The target is ribonuclease H from Caenorhabditis, possibly just one domain of it: MSHANVYTDGACINQGLNNARAGYGVFWEGNEANNRSGRVDGHQDSNRAELRAAHVAIKTAIDKGYKSVTIHSDSQFVQDAITGSGNFQSQPVQYRDLLQSTNDMVRHSSIQVNTQKVAAHSGIQGNDNAHQLATQGAKGN

The starting design is an 82-residue minibinder: QDLAAELAPIDPELGRLERQYRRAGVPSLIINAMIARGNRLAQSDPERSERIAAVVRSQIDAGLASSAQRRNYDQLMERLRQ

In silico complex, binder last:
Amino acid sequence: MSHANVYTDGACINQGLNNARAGYGVFWEGNEANNRSGRVDGHQDSNRAELRAAHVAIKTAIDKGYKSVTIHSDSQFVQDAITGSGNFQSQPVQYRDLLQSTNDMVRHSSIQVNTQKVAAHSGIQGNDNAHQLATQGAKGN
Amino acid sequence: QDLAAELAPIDPELGRLERQYRRAGVPSLIINAMIARGNRLAQSDPERSERIAAVVRSQIDAGLASSAQRRNYDQLMERLRQ
């Protein structure tokens, strides 16, 4: 396989409060053995969770030898952050480390990364599956 | 529309954050900041939290929120109804 279509989502329970818990979900269309979910480290919010999901999707695609990956997300932040170019030092501090790590990973590989915006509540099964994984991740240890 | 100008009379920090995020090319980050601020204010200043939530709702109605942000808005509204 040379191309992957991956759905990503992030979730955060109690966002903004001291007990906030963020989780990420990655659903692999046509290859569910590659699905991933888990807790998010660092700042607990759904934007960091979305970014972590994209990071994990790209890393998994590289590790499995894919030539390209399309990240399907309903998050405008993922579109802005992943497809944008520029100085990561201008990005908010709570996302800067993960943006830098993701950029470095892509730069040191030959993978082509694309993003595709999906409409929120569109009923697309891949997006729903990624949501379930992200919620499971947020609730886990 | 100038979302920062709408936010500044409600919460000056949110107004400043919106301008910062827009300059950084990530204007969508403001929705999470608004939800977080609304949750922190829900008990201590529910009127201001409700005003913030109304701005979040306008972003949802305009199709600018992710599903995660819509779910978090629903949780904020549940807190405000308590």

The site spans several parts of the target. On one side, binder Tyr21, Val26 and Leu29 rest on a patch formed by target Phe77, Pro92 and Tyr95. The binder's third helix runs along the target's Asn14 to Leu17 loop, offering hydrogen bonds from Asn32, Asn39 and Arg40, while its fifth helix reaches target Asp9, Asp74, His121 and His131. All structures and binding effects here come from computation, not from measurement.

Q: Would you expect Arg71Gln to help this binder engage the target?

A: No, predicted engagement seems unaffected. In the binder's fifth helix, Arg71 forms a salt bridge with target Asp9 and both hydrogen-bonds to and leans on target His131. Glutamine keeps only the hydrogen bond, which suggests the salt bridge is dispensable here. The starting design remains the running best.

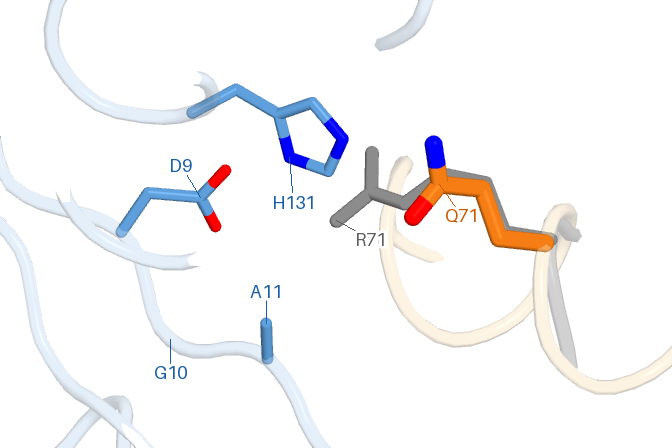
Arg71Gln, with the old side chain in gray, the new one in orange, and target Asp9, Gly10, Ala11 and His131 in blue. The close-ups each come from a single predicted structure, whose polar contacts are dashed; the description keeps to bonds found in a majority of the models.

Q: Is predicted binding gained or reduced with Asn72His?

A: Sharply reduced. Binder Asn72, also in the fifth helix, hydrogen-bonds to target Gln15. Histidine instead lies against target Cys12 and bonds to its backbone. The ring may be too bulky to sit comfortably here, despite finding a partner. The edit is dropped.

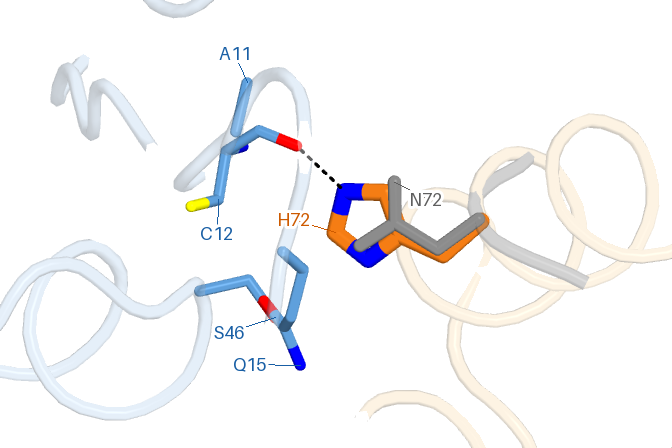
Asn72His beside target Ala11, Cys12, Gln15 and Ser46.

Q: If we make Val26Ser, do we lose modelled affinity?

A: No, we gain it. Valine in this binder loop rests against target Phe77. Serine keeps that contact and adds a hydrogen bond to target Gln91, while binder Ala24 settles against target Ser90. A small hydroxyl group probably suits this polar rim of the hydrophobic patch. This variant becomes the running best.

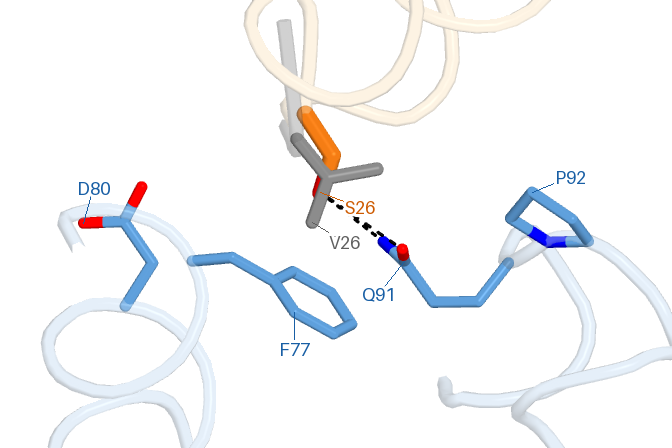
Val26Ser with target Phe77, Asp80, Gln91 and Pro92.

Q: Does Gly38Ala favour binding or disfavour it in the model?

A: Neither, it seems. Alanine generally suits a helix better than glycine, but neither residue makes a lasting contact with the target from this spot in the binder's third helix. Gly38 stays.

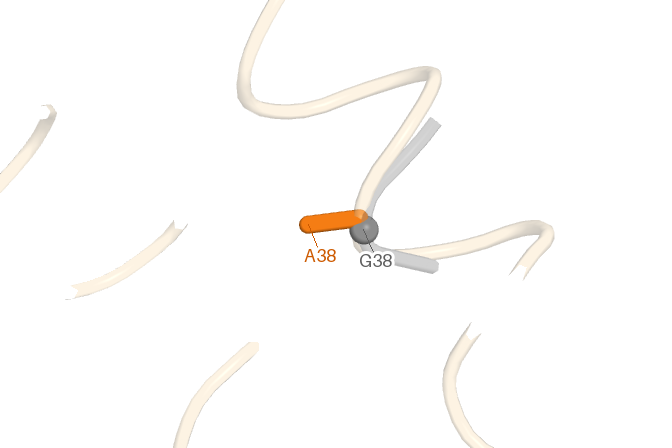
Gly38Ala, with no target residue near enough to be drawn.

Q: Would you expect Arg70Ile to improve engagement?

A: No, the prediction hardly moves. Arg70, in the binder's fifth helix, only grazes target His121. Isoleucine sits more fully against that ring, but the closer contact brings no clear benefit, and the edit is not carried forward.

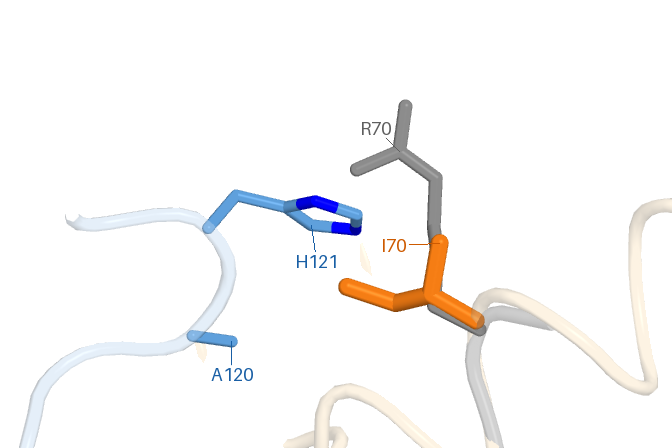
Arg70Ile next to target Ala120 and His121.

Q: Is binding gained or reduced with Ala36Leu?

A: It is predicted to fall a long way. Ala36, in the binder's third helix, brushes target Gln15 and Gly16. Leucine presses on Gly16, and binder Asn32 loses its packing against target Gln15. The likely reading is that helix and loop pass too close for a large side chain. Ala36 stays.

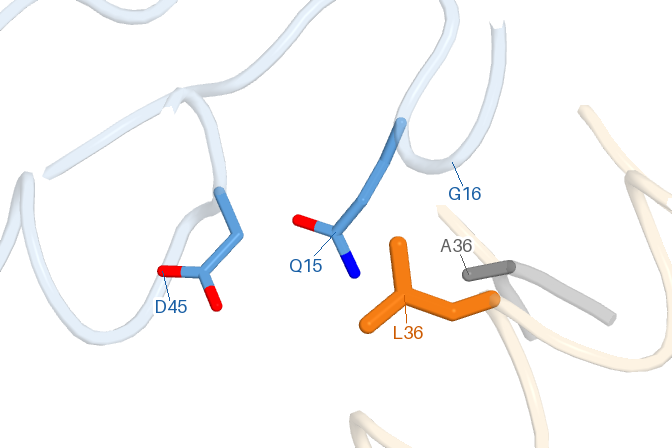
Ala36Leu with target Gln15, Gly16 and Asp45.

Q: If we make Asn39Gln, do we lose affinity?

A: No, computed affinity is kept. Asn39, in the binder's third helix, hydrogen-bonds to the backbone of target Gln15 and rests on target Leu17. The longer glutamine retains only the Leu17 contact. Nearby gains and losses may cancel: binder Gln75, for example, picks up a hydrogen bond to target Asn14 as binder Arg79 loses one. The running best is unchanged.

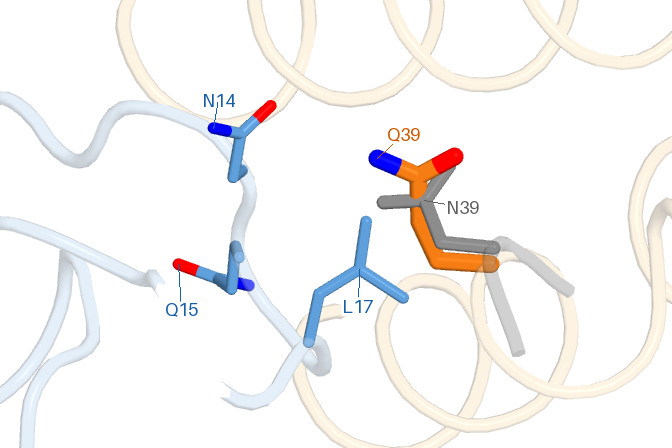
Asn39Gln alongside target Asn14, Gln15 and Leu17.

Q: Does Ile35Phe favour binding or disfavour it?

A: It strongly disfavours predicted binding. At this position in the binder's third helix, both isoleucine and phenylalanine only skim target Gln15, so the contacts do not explain the drop. The rigid aromatic ring may be hard to accommodate. The edit is discarded.

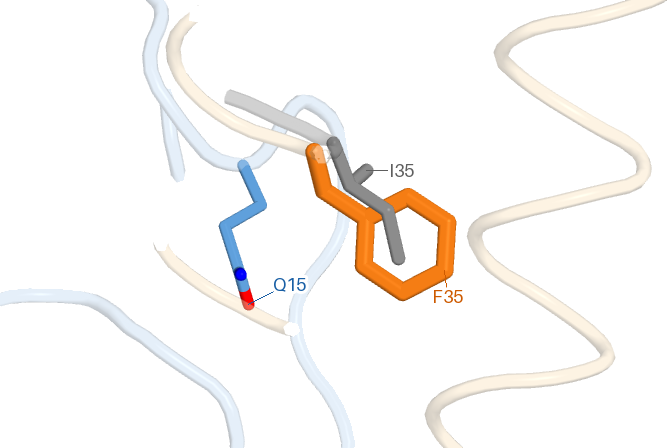
Ile35Phe near target Gln15.

Q: Would you expect Asn39Leu to help the binder engage?

A: No, it should hinder engagement severely. Leucine is close to asparagine in size, but its side chain cannot hydrogen-bond. The bond to the target's Gln15 backbone and the contact with Leu17 both go, and binder Asn32 and Asn72 lose their bonds to Gln15 too. Since glutamine is tolerated, an amide seems to suit this position. Asn39 stays.

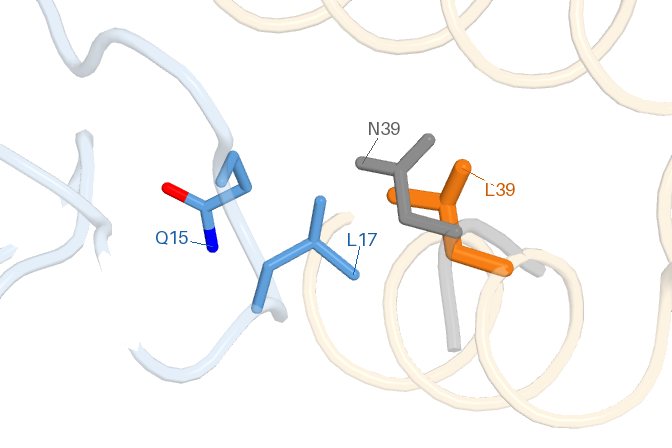
Asn39Leu with target Gln15 and Leu17.

Q: Is modelled binding gained or reduced with Ile35Leu?

A: Neither; it's about the same. Like binder Ile35, leucine makes only glancing contact with target Gln15. Set beside the phenylalanine variant, this suggests that branching can vary as long as the side chain stays aliphatic and moderate in size. The running best keeps Ile35.

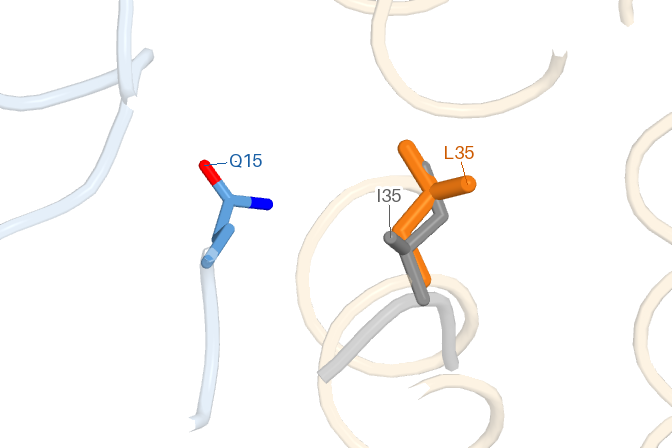
Ile35Leu near target Gln15.

Q: If we make Gln75His, does affinity suffer?

A: No, it is predicted to hold. Neither side chain keeps a consistent hold on the target from this spot in the binder's fifth helix. Binder Asn72 loses its hydrogen bond to target Gln15, apparently at little cost. The edit is not kept.

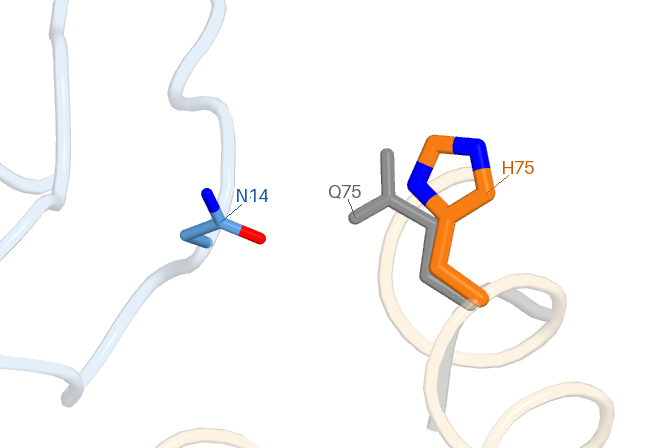
Gln75His beside target Asn14.

Q: Does Asn72Asp favour binding or disfavour it?

A: It favours binding in the model. Aspartate has nearly the shape of asparagine but carries a negative charge, and it hydrogen-bonds to target Ser46 in place of Gln15. Elsewhere, binder Asn32 trades packing on target Gln15 for a backbone hydrogen bond to it, binder Ile35 closes in on the same residue, and binder Ala68 meets target Glu50. A carboxylate is a good acceptor for a serine hydroxyl, and that pairing may help seat both helices. Asn72Asp joins Val26Ser in the running best.

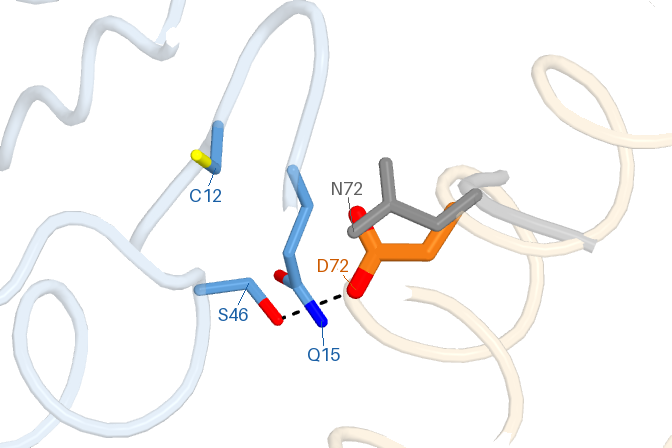
Asn72Asp with target Cys12, Gln15 and Ser46.

Q: Would you expect Asn32His to aid engagement?

A: No, it is expected to hinder it greatly. From the third helix, binder Asn32 hydrogen-bonds to both target Gln15 and Ser46. Histidine bonds to target Gln15 and Asp45 and lies against Asn47, but gives up the Ser46 bond and the backbone bond to Gln15. The compact amide probably bridges this spot in a way the ring cannot. Asn32 stays.

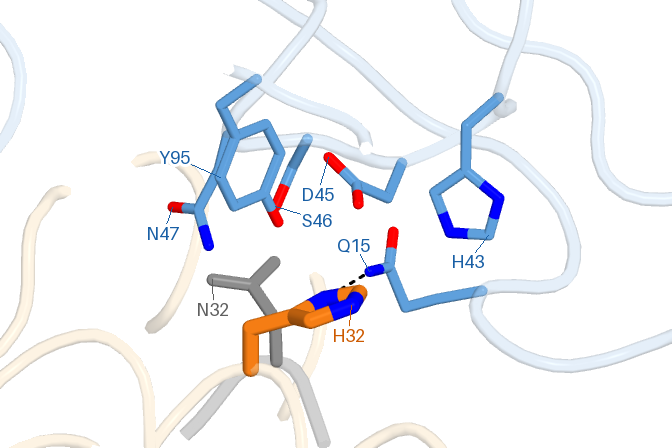
Asn32His among target Gln15, His43, Asp45, Ser46, Asn47 and Tyr95.

Q: Is computed binding gained or reduced with Asp72Ser?

A: Reduced. Serine lacks the aspartate's hydrogen bond to target Ser46 and only brushes target Cys12 and Gln15. Binder Asn32 also loses a hydrogen bond to target Gln15. Being shorter and uncharged, serine is probably a poor stand-in for the carboxylate. Asp72 is retained.

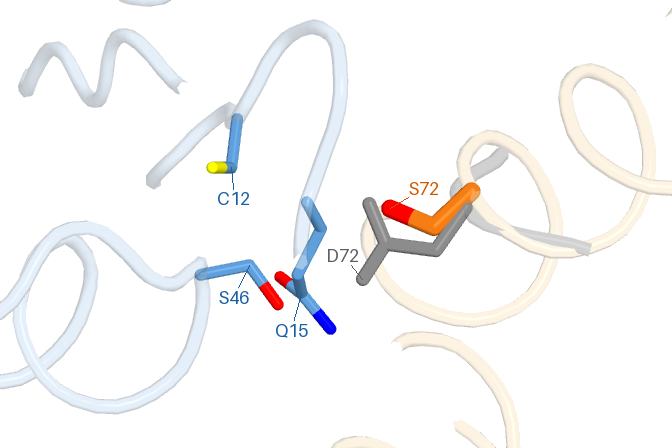
Asp72Ser with target Cys12, Gln15 and Ser46.

Q: If we make Leu29Phe, do we lose affinity?

A: Yes, predicted affinity falls. Leu29, in the binder's third helix, nestles among target Asn47, Phe77, Pro92 and Tyr95. Phenylalanine keeps the hydrophobic partners but loses Asn47, and binder Ser26 comes away from target Phe77. The larger, flatter side chain seems to fit this hollow less well, so Leu29 stays.

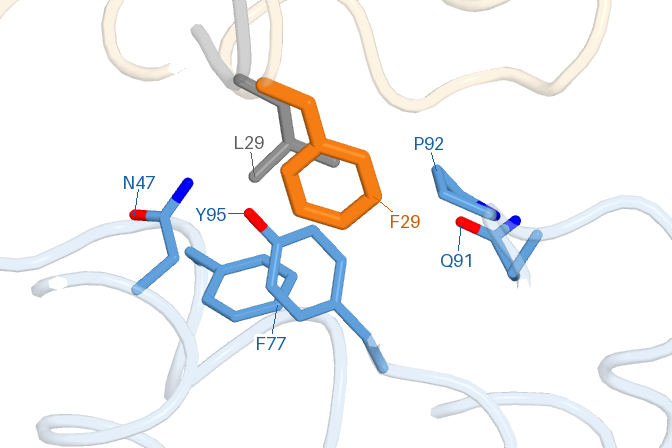
Leu29Phe among target Asn47, Phe77, Gln91, Pro92 and Tyr95.

Q: Is Tyr21Leu predicted to favour binding or disfavour it?

A: Neither, it seems. Tyr21, in the binder's second helix, lies against target Pro92, and leucine does the same. A nonpolar surface appears to be enough, with no need for the ring or its hydroxyl. The running best keeps Tyr21.

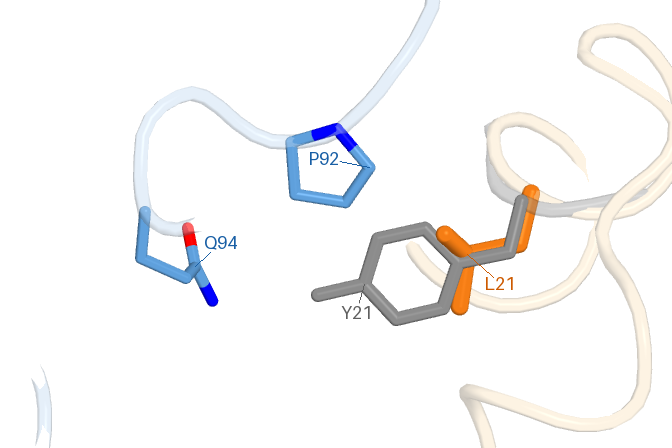
Tyr21Leu beside target Pro92 and Gln94.

Q: Would you expect Asn39Ser to help this binder engage the target?

A: No, the model says it should hinder engagement. Serine keeps both the bond to the target's Gln15 backbone and the contact with Leu17, so its own contacts do not explain the loss. However, binder Ile35 and Arg40 stop packing against target Gln15 and Gly16, respectively, hinting that the shorter side chain alters how helix meets loop. Asn39 stays.

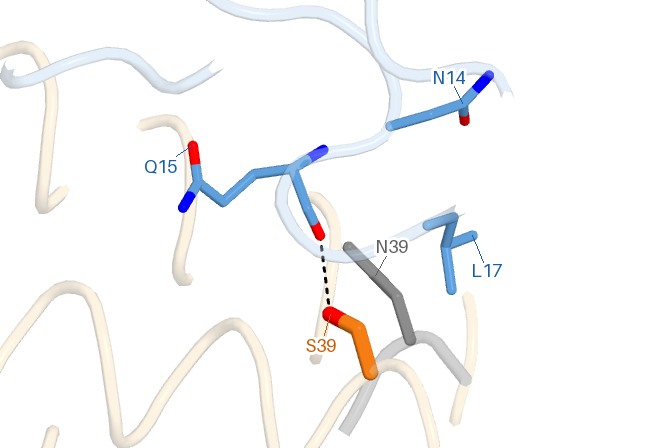
Asn39Ser alongside target Asn14, Gln15 and Leu17.

Q: Is predicted binding gained or reduced with Arg71Val?

A: Greatly reduced. In the running best, binder Arg71 forms a salt bridge with target Asp9 and hydrogen-bonds to target His131 and the Gly10 backbone. Valine manages only a faint touch on His131, and binder Asn32 loses its bonds to target Gln15. Glutamine is tolerated here, albeit in the starting design, so reach and hydrogen bonding may matter more than charge. The edit is dropped.

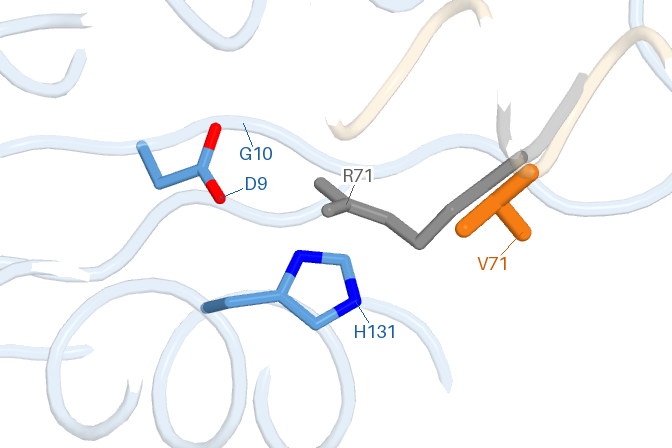
Arg71Val with target Asp9, Gly10 and His131.

The best design overall carries Val26Ser/Asn72Asp and is predicted to bind far better than the start, with a confidently modelled interface: QDLAAELAPIDPELGRLERQYRRAGSPSLIINAMIARGNRLAQSDPERSERIAAVVRSQIDAGLASSAQRRDYDQLMERLRQ

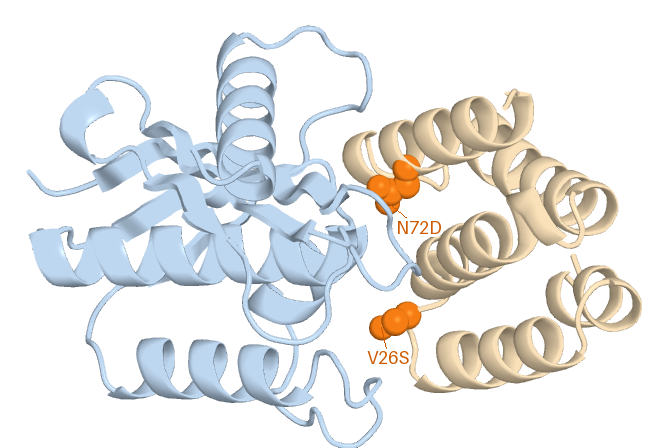
The final complex, with the target in pale blue, the binder in pale orange, and the Val26Ser/Asn72Asp side chains as orange spheres.

The predictions favour a binder that meets this target with closely sized polar side chains. Around the target's Gln15 loop and Ser46, that means asparagine at binder position 32, an amide at 39 and aspartate at 72. Toward target His131, they favour a long hydrogen-bonding residue at binder position 71. At the target's Phe77 and Pro92 patch, they prefer leucine at binder position 29, with serine at 26 reaching target Gln91.

Binder positions 21, 38, 70 and 75 each tolerate the one alternative tried, and 35 accepts leucine. The predictions argue against extra bulk near the target, whether rings at binder positions 29, 32, 35 and 72 or leucine in place of Ala36. They also argue against nonpolar replacements at 39 and 71, and against shortening 39 or 72 to serine.